Substitutions in an antibody Fv modelled against a DUF3240 protein

The starting design is an antibody Fv that rests its second heavy-chain binding loop on one target helix, while its light chain reaches the adjoining loop and another helix. The target is a DUF3240 domain-containing protein from Stenotrophomonas pictorum, possibly a single domain of it. All structures and binding outcomes here are computed predictions, with no assay behind them.

Target sequence: MMPRVRLCLTFPRSLEATISDVLIAAPGLPGFTLISVEGHGGDFVNASTAERVRGRMDQRVLWMLVDQEKHQQVLALLRATVVSNLVHWWLEPVLDGGQLA

Starting design: VH: QVQLKESGPGLVAPSQSLSITCTVSGFSLSSYVINWVRQPPGKGLEWLGMILFAGTTFYNSALKSRLSISKDNSKSQVFLKMNSLHTDDTARYYCARRDESPEMYWGQGTTLTVSS VL: DIQMTQSPASLSASVGETVTITCRASGNPDGYFAWYQQKQGKSPQLLVYYTDKLADGVPSRFSGSGSGTQYSLKINSLQPEDFGSYYCQHDYNLEITFGGGTKLEIK

The predicted pose of the binder on its target:
């Protein structure tokens, strides 16, 4: 069994539809989880009008459990299809996991 | 039961615009990817672009400046628009559904002739 | 961008012969390959997907294979209804590329 990692992404709300479309459409990828979050601190240059009024940014965190070697495939896909410097990623080790039933 | 049908103008003059409609039945456009492919007479298949579940689009890079794909989920229709037509754009134009299923469902295609 | 080289461009063979059509990708497509048959005047029909899996209703005399950058379609015991054109297709990073096609003519 290949070691698994949690691939994590953060990105603005404006990229949610595009990133979700890409990750669902690409063959052979596992599912993912999205969380809506508030971004604090940093520059509001790319903020929407609503974000500037509230003083915080609507962002998303996306998690995908992948075999360690497959995370590079996911990143290559995103680099080819989503041209943005607003997507940040990291890997987290996963000690163990599986379907409960 | 899955069906895709292309309809378009048939004959168009150079420099004009093409608009082709793909009408689908037997599935929801919000759940499947639709591709556009063309085939010039006696030649091979050329991918034009795709539209994804929420409307994200990708295009053949050689044609991107002239192409636009959109859809209306409520009407079960996908639209291909191509501007600045040349005689080289003469081809049969297909829409095709592709999903995680191994089968790709093609429409019958519609012929476009670009001629003075 | 991945380029696809399909060969041969045309092929004549007799009923009962075995033929092989090949595609080479300019990069590693990671096995996401399909093969289509197109009869004259008809839409393409899926034969093989994921390199070696037969689509529903496709006779077992068709088989696909490949790894890395090289992929093949084999037709055993060629039948008269196998006349037509064949195309390979790659789907990588949501970019679709077709091979140039192979026209198969029955002697």
């Amino acid at each position: 069994m290949m070691p698994r990692v949690r691939l994590c992404l953060t990105f603005p709300r404006s990229l949610e539809a595009t990133i979700s479309d890409v990750l669902i459409a690409a063959p052979g990828l596992p599912g993912f989880t999205l969380i809506s979050v508030e971004g604090h601190g940093g520059d509001f240059v790319n903020a929407s009008t609503a974000e500037r009024v509230r003083g915080r940014m609507d962002q998303r965190v996306l998690w995908m459990l992948v075999d360690q070697e497959k995370h590079q495939q996911v990143l290559a896909l995103l680099r080819a299809t989503v041209v943005s410097n607003l997507v940040h990623w990291w890997l987290e080790p996963v000690l163990d996991g599986g379907q409960l039933a | 039961q899955v069906q895709l049908k292309e309809s378009g103008p048939g004959l168009v003059a150079p420099s004009q615009s093409l608009s082709i409609t793909c009408t689908v039945s037997g599935f929801s456009l919000s759940s499947y990817v639709i591709n556009w492919v063309r085939q010039p007479p006696g030649k091979g298949l050329e991918w034009l672009g795709m539209i994804l579940f929420a409307g994200t689009t990708f295009y053949n890079s050689a044609l991107k400046s002239r192409l636009s794909i959109s859809k209306d989920n409520s009407k079960s229709q996908v639209f291909l628009k191509m501007n600045s037509l040349h005689t080289d754009d003469t081809a049969r134009y297909y829409c095709a559904r592709r999903d995680e299923s191994p089968e790709m469902y093609w429409g019958q295609g519609t012929t476009l002739t670009v001629s003075s | 961008d991945i380029q696809m080289t399909q060969s041969p461009a045309s092929l004549s063979a007799s009923v009962g012969e075995t033929v092989t059509i090949t595609c080479r990708a300019s990069g590693n497509p990671d096995g996401y390959f399909a093969w289509y048959q197109q009869k004259q005047g008809k839409s393409p029909q899926l034969l093989v997907y994921y390199t070696d899996k037969l689509a529903d209703g496709v006779p077992s005399r068709f088989s696909g294979s490949g790894s890395g950058t090289q992929y093949s379609l084999k037709i055993n015991s060629l039948q008269p209804e196998d006349f037509g054109s064949y195309y390979c297709q790659h789907d990588y990073n949501l970019e679709i590329t077709f091979g140039g096609g192979t026209k198969l003519e029955i002697k």

Numbering runs sequentially along each chain, and residues not marked heavy or light belong to the target. Heavy Ala54, Gly55 and Thr56 hydrogen-bond to Asp21, flanked by heavy Leu52, Phe53 and Phe58. Light Tyr32 meets Pro27, light Asn93 meets Leu77 and Ala80, and light Leu94 lies against Val22 and Ala25.

Step 1 combines heavy Phe53→Leu, heavy Phe58→Tyr and light Asn93→Ser. The original residues touch, respectively, Asp21, Ile24 and Ala25; Val22 and Thr81; and Leu77 and Ala80. The set is expected to hurt binding greatly. No reliable pose emerges, so the cause cannot be located.

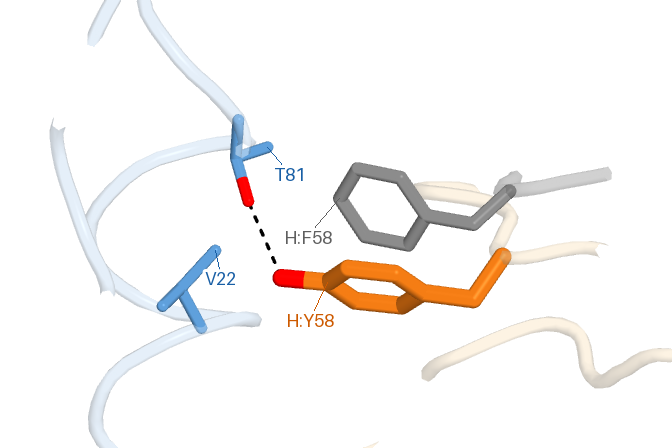
Heavy Phe58→Tyr near Val22 and Thr81, with the old side chain gray, the new one orange and target residues blue. Dashes in these pictures mark polar contacts in a single prediction; some don't hold up in repeat predictions, and the text doesn't count them.

Step 2 pairs heavy Phe53→Trp, over Asp21, Ile24 and Ala25, with light Asp30→Phe, where the aspartate grazes Gln73. This is expected to hurt badly. The tryptophan keeps the same neighbors and light Phe30 finds no lasting partner. Light Asn93 loses Leu77 and light Leu94 loses Val22, suggesting that the Fv shifts.

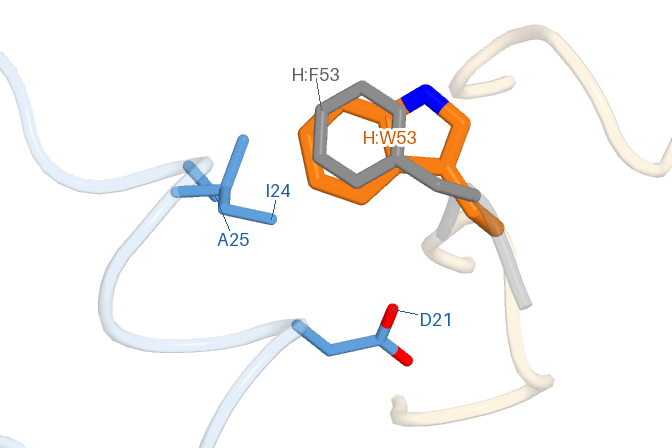
Heavy Phe53→Trp beside Asp21, Ile24 and Ala25.

Step 3 makes heavy Arg98→Lys and Pro102→Ala, neither original residue having a steady target contact. The pair is expected to help and becomes the best design so far. Heavy Lys98 hydrogen-bonds to the Ala25 backbone, while heavy Ala102 makes no lasting contact. Light Tyr92 gains Gln73 and light Leu94 gains Leu77. A lysine suits the exposed carbonyl oxygens at a helix end, though removing proline may also let the binding loop settle.

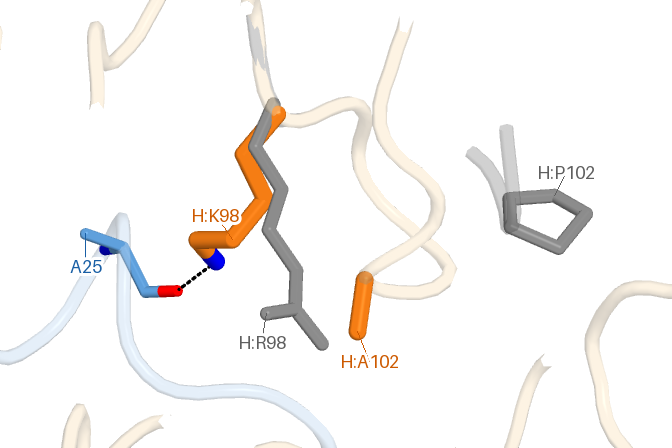
Heavy Arg98→Lys and Pro102→Ala, shown with Ala25.

Step 4 brings heavy Gly55→Glu, light Asp91→Thr and light Asn93→His. In the best design so far, the glycine backbone bonds to Asp21, the aspartate touches Pro27, and the asparagine bonds to Gln73 and touches Leu77. These substitutions are expected to hurt severely. The glutamate only brushes Asp21, the threonine leaves Pro27, and the histidine trades the Gln73 bonds for contact with Ala76, Leu77 and Ala80. Charge repulsion at Asp21 may add to the lost hydrogen bonds.

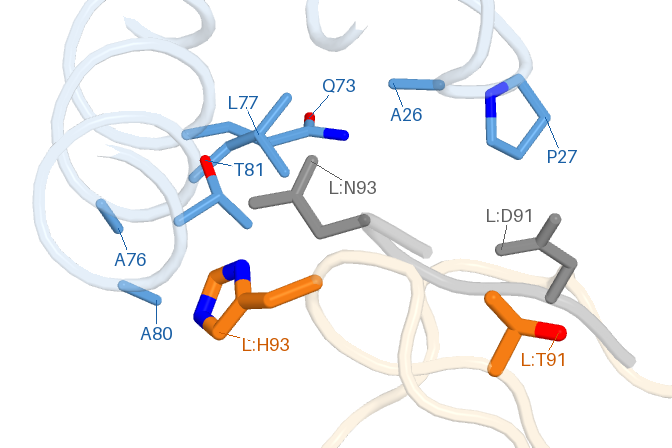
Light Asn93→His and Asp91→Thr, with Pro27, Gln73, Ala76, Leu77 and Ala80.

Step 5 tries heavy Phe53→Tyr and Lys98→Arg. The phenylalanine covers Asp21, Ile24 and Ala25, its backbone bonding to Asp21, and the lysine bonds to Ala25. Binding is expected to stay about the same, and neither is kept. Tyrosine preserves the ring contacts, though not the backbone bond. Arginine now reaches the Ala25 backbone too, so that bond does not require lysine.

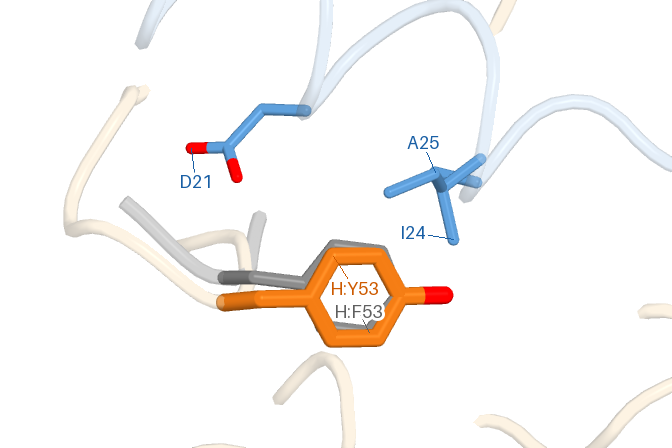
Heavy Phe53→Tyr against Asp21, Ile24 and Ala25.

Step 6 introduces heavy Gly55→Ala, heavy Phe58→Leu and light Tyr32→Val. The glycine bonds to Asp21, the phenylalanine touches Val22 and Thr81, and the tyrosine spans Pro27 and Gly28, bonding to the Gly28 backbone. Together they are expected to hurt. The alanine loses the Asp21 bond, the leucine retains only Thr81 and the valine only Pro27. Even a methyl group may disturb a turn built around glycine, although the effects cannot be separated.

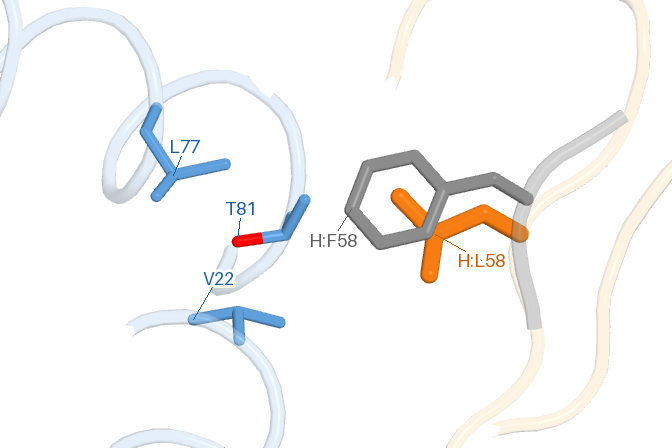
Heavy Phe58→Leu near Val22, Leu77 and Thr81.

In step 7, light Tyr32→Ile and Asn93→Ser replace the residues that hydrogen-bond to Gly28 and Gln73. The result is expected to hurt considerably. Isoleucine just skims Pro27, and serine makes only glancing contacts around Leu77. Both are probably too short to hold the light chain in place, and the bond from heavy Lys98 disappears as well.

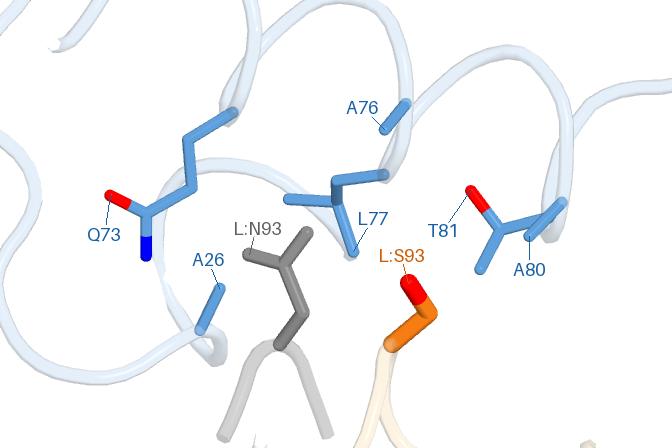
Light Asn93→Ser among Gln73, Ala76, Leu77, Ala80 and Thr81.

Step 8 makes heavy Phe53→Val and Ala54→Lys. Both original backbones bond to Asp21, and the ring also covers Ile24 and Ala25. Here the substitutions are expected to hurt a great deal. Both backbone bonds survive, and the lysine adds contact with Ala17 and a bond to Ser20, but valine loses the ring's contacts. The polar gain apparently cannot replace that hydrophobic cover.

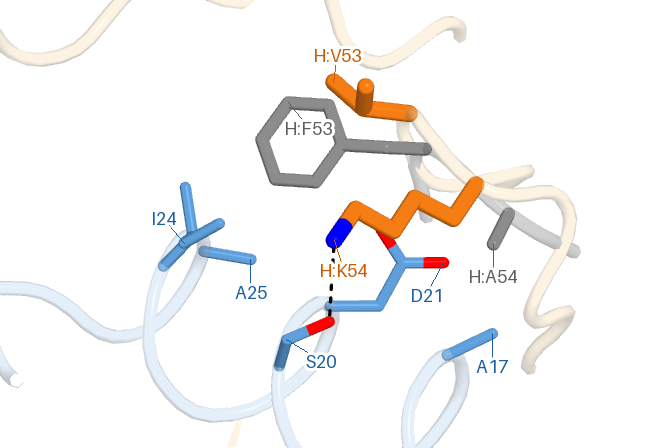
Heavy Ala54→Lys and Phe53→Val, with Ala17, Ser20, Asp21, Ile24 and Ala25.

Step 9 combines heavy Val33→Ile, at the fringe of Ala25, heavy Phe53→Ile, over Asp21, Ile24 and Ala25, and light Tyr92→Ala, against Gln73. The trio is expected to hurt sharply. Heavy Ile33 meets Ala25 more fully, but heavy Ile53 keeps only its backbone bond and light Ala92 loses Gln73. The salt bridge from light Asp30 to Lys70 also breaks. Removing two rings probably costs more than the added methyl returns.

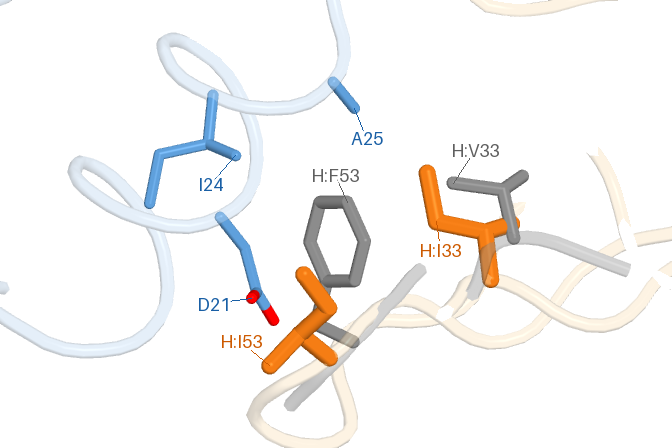
Heavy Phe53→Ile and Val33→Ile beside Asp21, Ile24 and Ala25.

Step 10 joins heavy Leu52→Phe, where leucine nestles against Asp21, Val22 and Ala25, with light Tyr32→Val, at Pro27 and Gly28. This is expected to hurt greatly. The complex has no dependable pose. Since light Val32 still allowed one in step 6, crowding by heavy Phe52 is a plausible contributor.

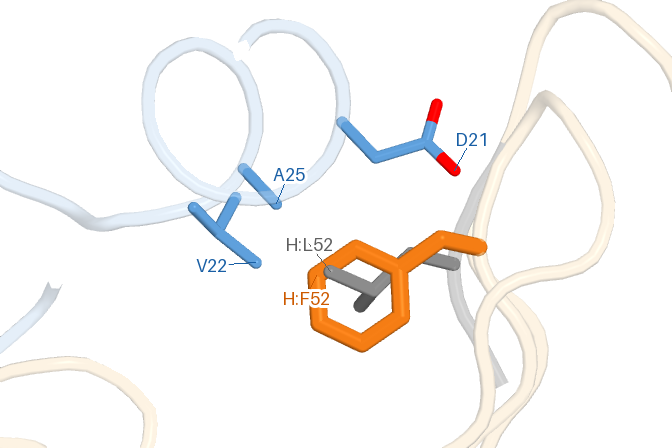
Heavy Leu52→Phe at Asp21, Val22 and Ala25.

Step 11 tests heavy Phe53→Asn, heavy Gly55→Leu and light Leu94→Val. The heavy residues both bond to Asp21, with the ring over Ile24 and Ala25, while the leucine touches Val22, Ala25, Ala26 and Leu77. All told, they are expected to hurt badly. The Fv cannot be placed with confidence, perhaps because two hydrophobic contacts shrink while the turn gains bulk.

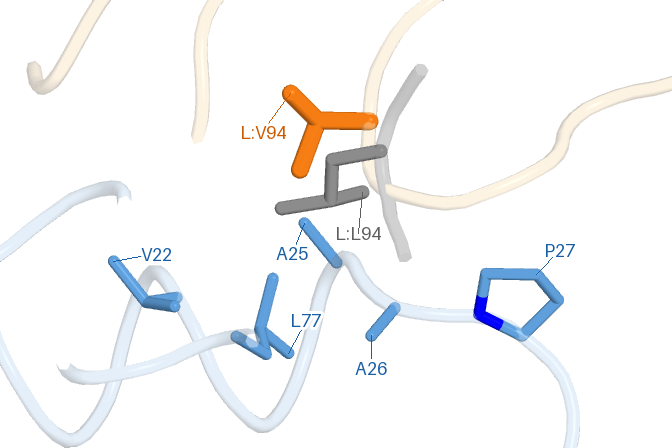
Light Leu94→Val among Val22, Ala25, Ala26, Pro27 and Leu77.

Step 12 makes light Tyr32→Trp, Asp91→Arg and Leu94→Phe. The tyrosine and aspartate both touch Pro27, and the leucine sits between Val22 and Leu77. The combination is expected to hurt severely. No convincing pose remains; three larger side chains, one reversing a charge, may overfill the space around the target loop.

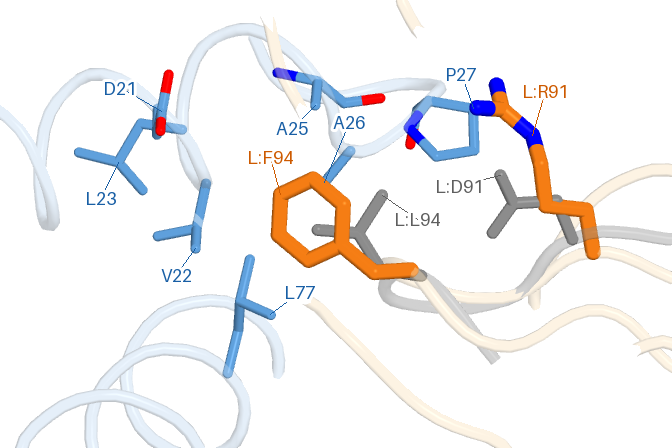
Light Leu94→Phe and Asp91→Arg laid onto the earlier design's pose, with Val22, Ala25, Ala26, Pro27 and Leu77.

Step 13 combines heavy Phe53→Trp, over Asp21, Ile24 and Ala25, light Tyr92→Phe, against Gln73, and light Leu94→Phe, between Val22 and Leu77. They are expected to hurt substantially. The pose is again uncertain. Light Phe94 is shared with step 12, suggesting, without proving, that a ring fits poorly there.

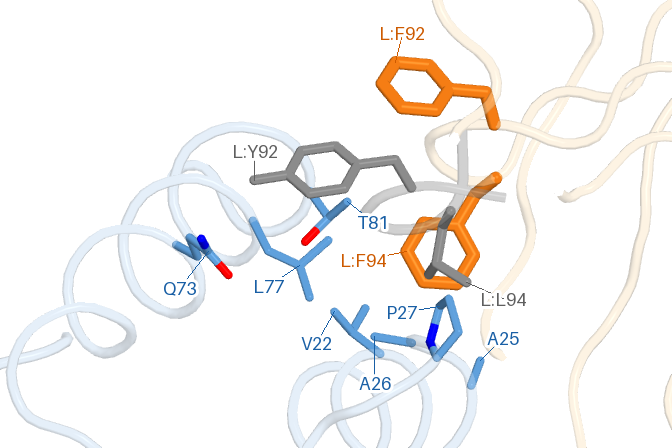
Light Leu94→Phe and Tyr92→Phe near Val22, Ala25, Gln73 and Leu77.

Step 14 brings heavy Phe58→Leu, heavy Ser101→His and light Tyr92→Phe. The phenylalanine touches Val22 and Thr81, the serine has no steady partner, and the tyrosine meets Gln73. This set is expected to help, and all three enter the best design so far. Heavy Leu58 keeps Thr81, light Phe92 keeps Gln73, and heavy His101 makes no lasting contact. The contacts do not explain the gain, but heavy Leu58 and light Phe92 now seem unlikely causes of the losses in steps 6 and 13.

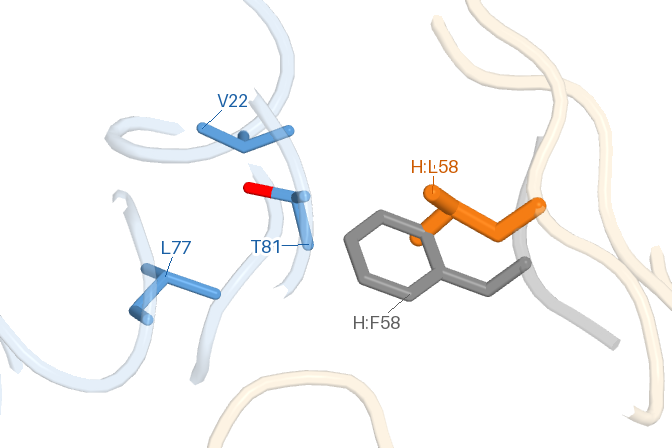
Heavy Phe58→Leu with Val22, Leu77 and Thr81.

Step 15 tries heavy Leu58→Val, at Thr81, light Tyr32→Phe, at Pro27 and Gly28, and light Asn93→Asp, at Gln73 and Leu77. These are expected to hurt. Valine falls short of Thr81, phenylalanine keeps the ring contacts without the Gly28 bond, and aspartate loses the Gln73 bonds. Both light substitutions remove hydrogen-bond donors, a likely cost when the partners include backbone oxygens.

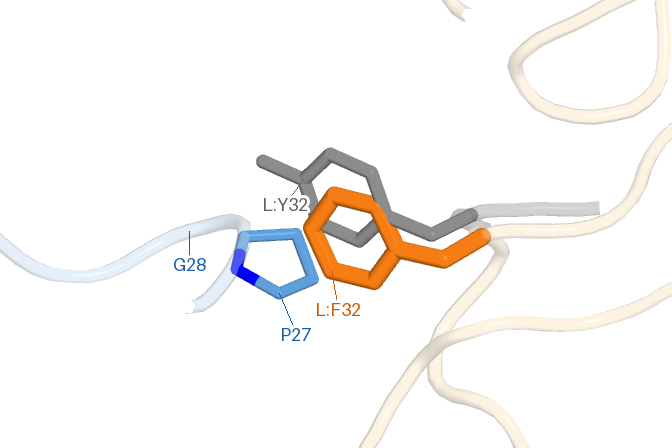
Light Tyr32→Phe beside Pro27 and Gly28.

Step 16 pairs heavy Leu52→Glu, against Asp21, Val22 and Ala25, with light Asn93→Asp, at Gln73 and Leu77. The pair is expected to hurt greatly. No trustworthy pose is found. Light Asp93 allowed one in step 15, so suspicion falls on burying a glutamate beside Asp21.

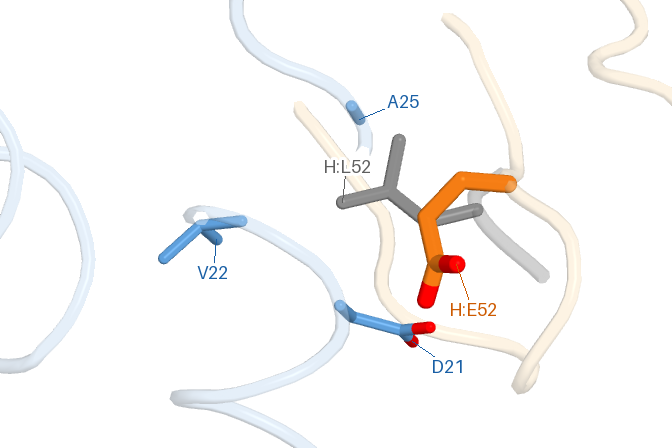
Heavy Leu52→Glu laid onto the earlier design's pose, with Asp21, Val22 and Ala25.

The best design overall comes from step 14, carrying heavy Phe58→Leu, Arg98→Lys, Ser101→His and Pro102→Ala, and light Tyr92→Phe. It is predicted to bind far better than the start, with a confidently modelled interface.

Final design: VH: QVQLKESGPGLVAPSQSLSITCTVSGFSLSSYVINWVRQPPGKGLEWLGMILFAGTTLYNSALKSRLSISKDNSKSQVFLKMNSLHTDDTARYYCARKDEHAEMYWGQGTTLTVSS VL: DIQMTQSPASLSASVGETVTITCRASGNPDGYFAWYQQKQGKSPQLLVYYTDKLADGVPSRFSGSGSGTQYSLKINSLQPEDFGSYYCQHDFNLEITFGGGTKLEIK

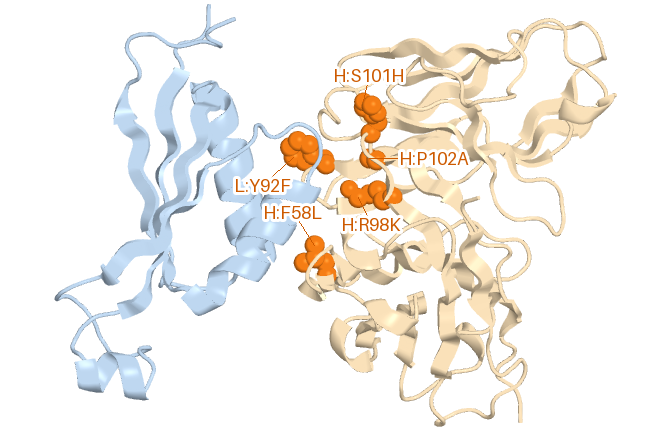
The whole final complex, with the target pale blue, the binder pale orange and side chains that differ from the start as orange spheres.

For this target, the predictions favor a heavy-chain turn from Phe53 to Thr56 that surrounds Asp21 with hydrogen bonds and keeps glycine at heavy 55. The hydrophobic patch of Val22, Ile24, Ala25 and Leu77 suits leucine at heavy 52 and light 94, and phenylalanine or perhaps tyrosine at heavy 53. Leucine suffices at heavy 58, against Thr81. Favored polar contacts come from lysine or arginine at heavy 98 to Ala25, light Tyr32 to Gly28, light Asn93 to Gln73 and light Asp30 to Lys70, with light Asp91 beside Pro27 and a ring at light 92 against Gln73. The predictions disfavor acidic residues near Asp21, resizing heavy Leu52, heavy Phe53 or light Leu94 appreciably, and removing the light chain's hydrogen-bond donors. Because every step changed several residues, these preferences remain inferences from combinations.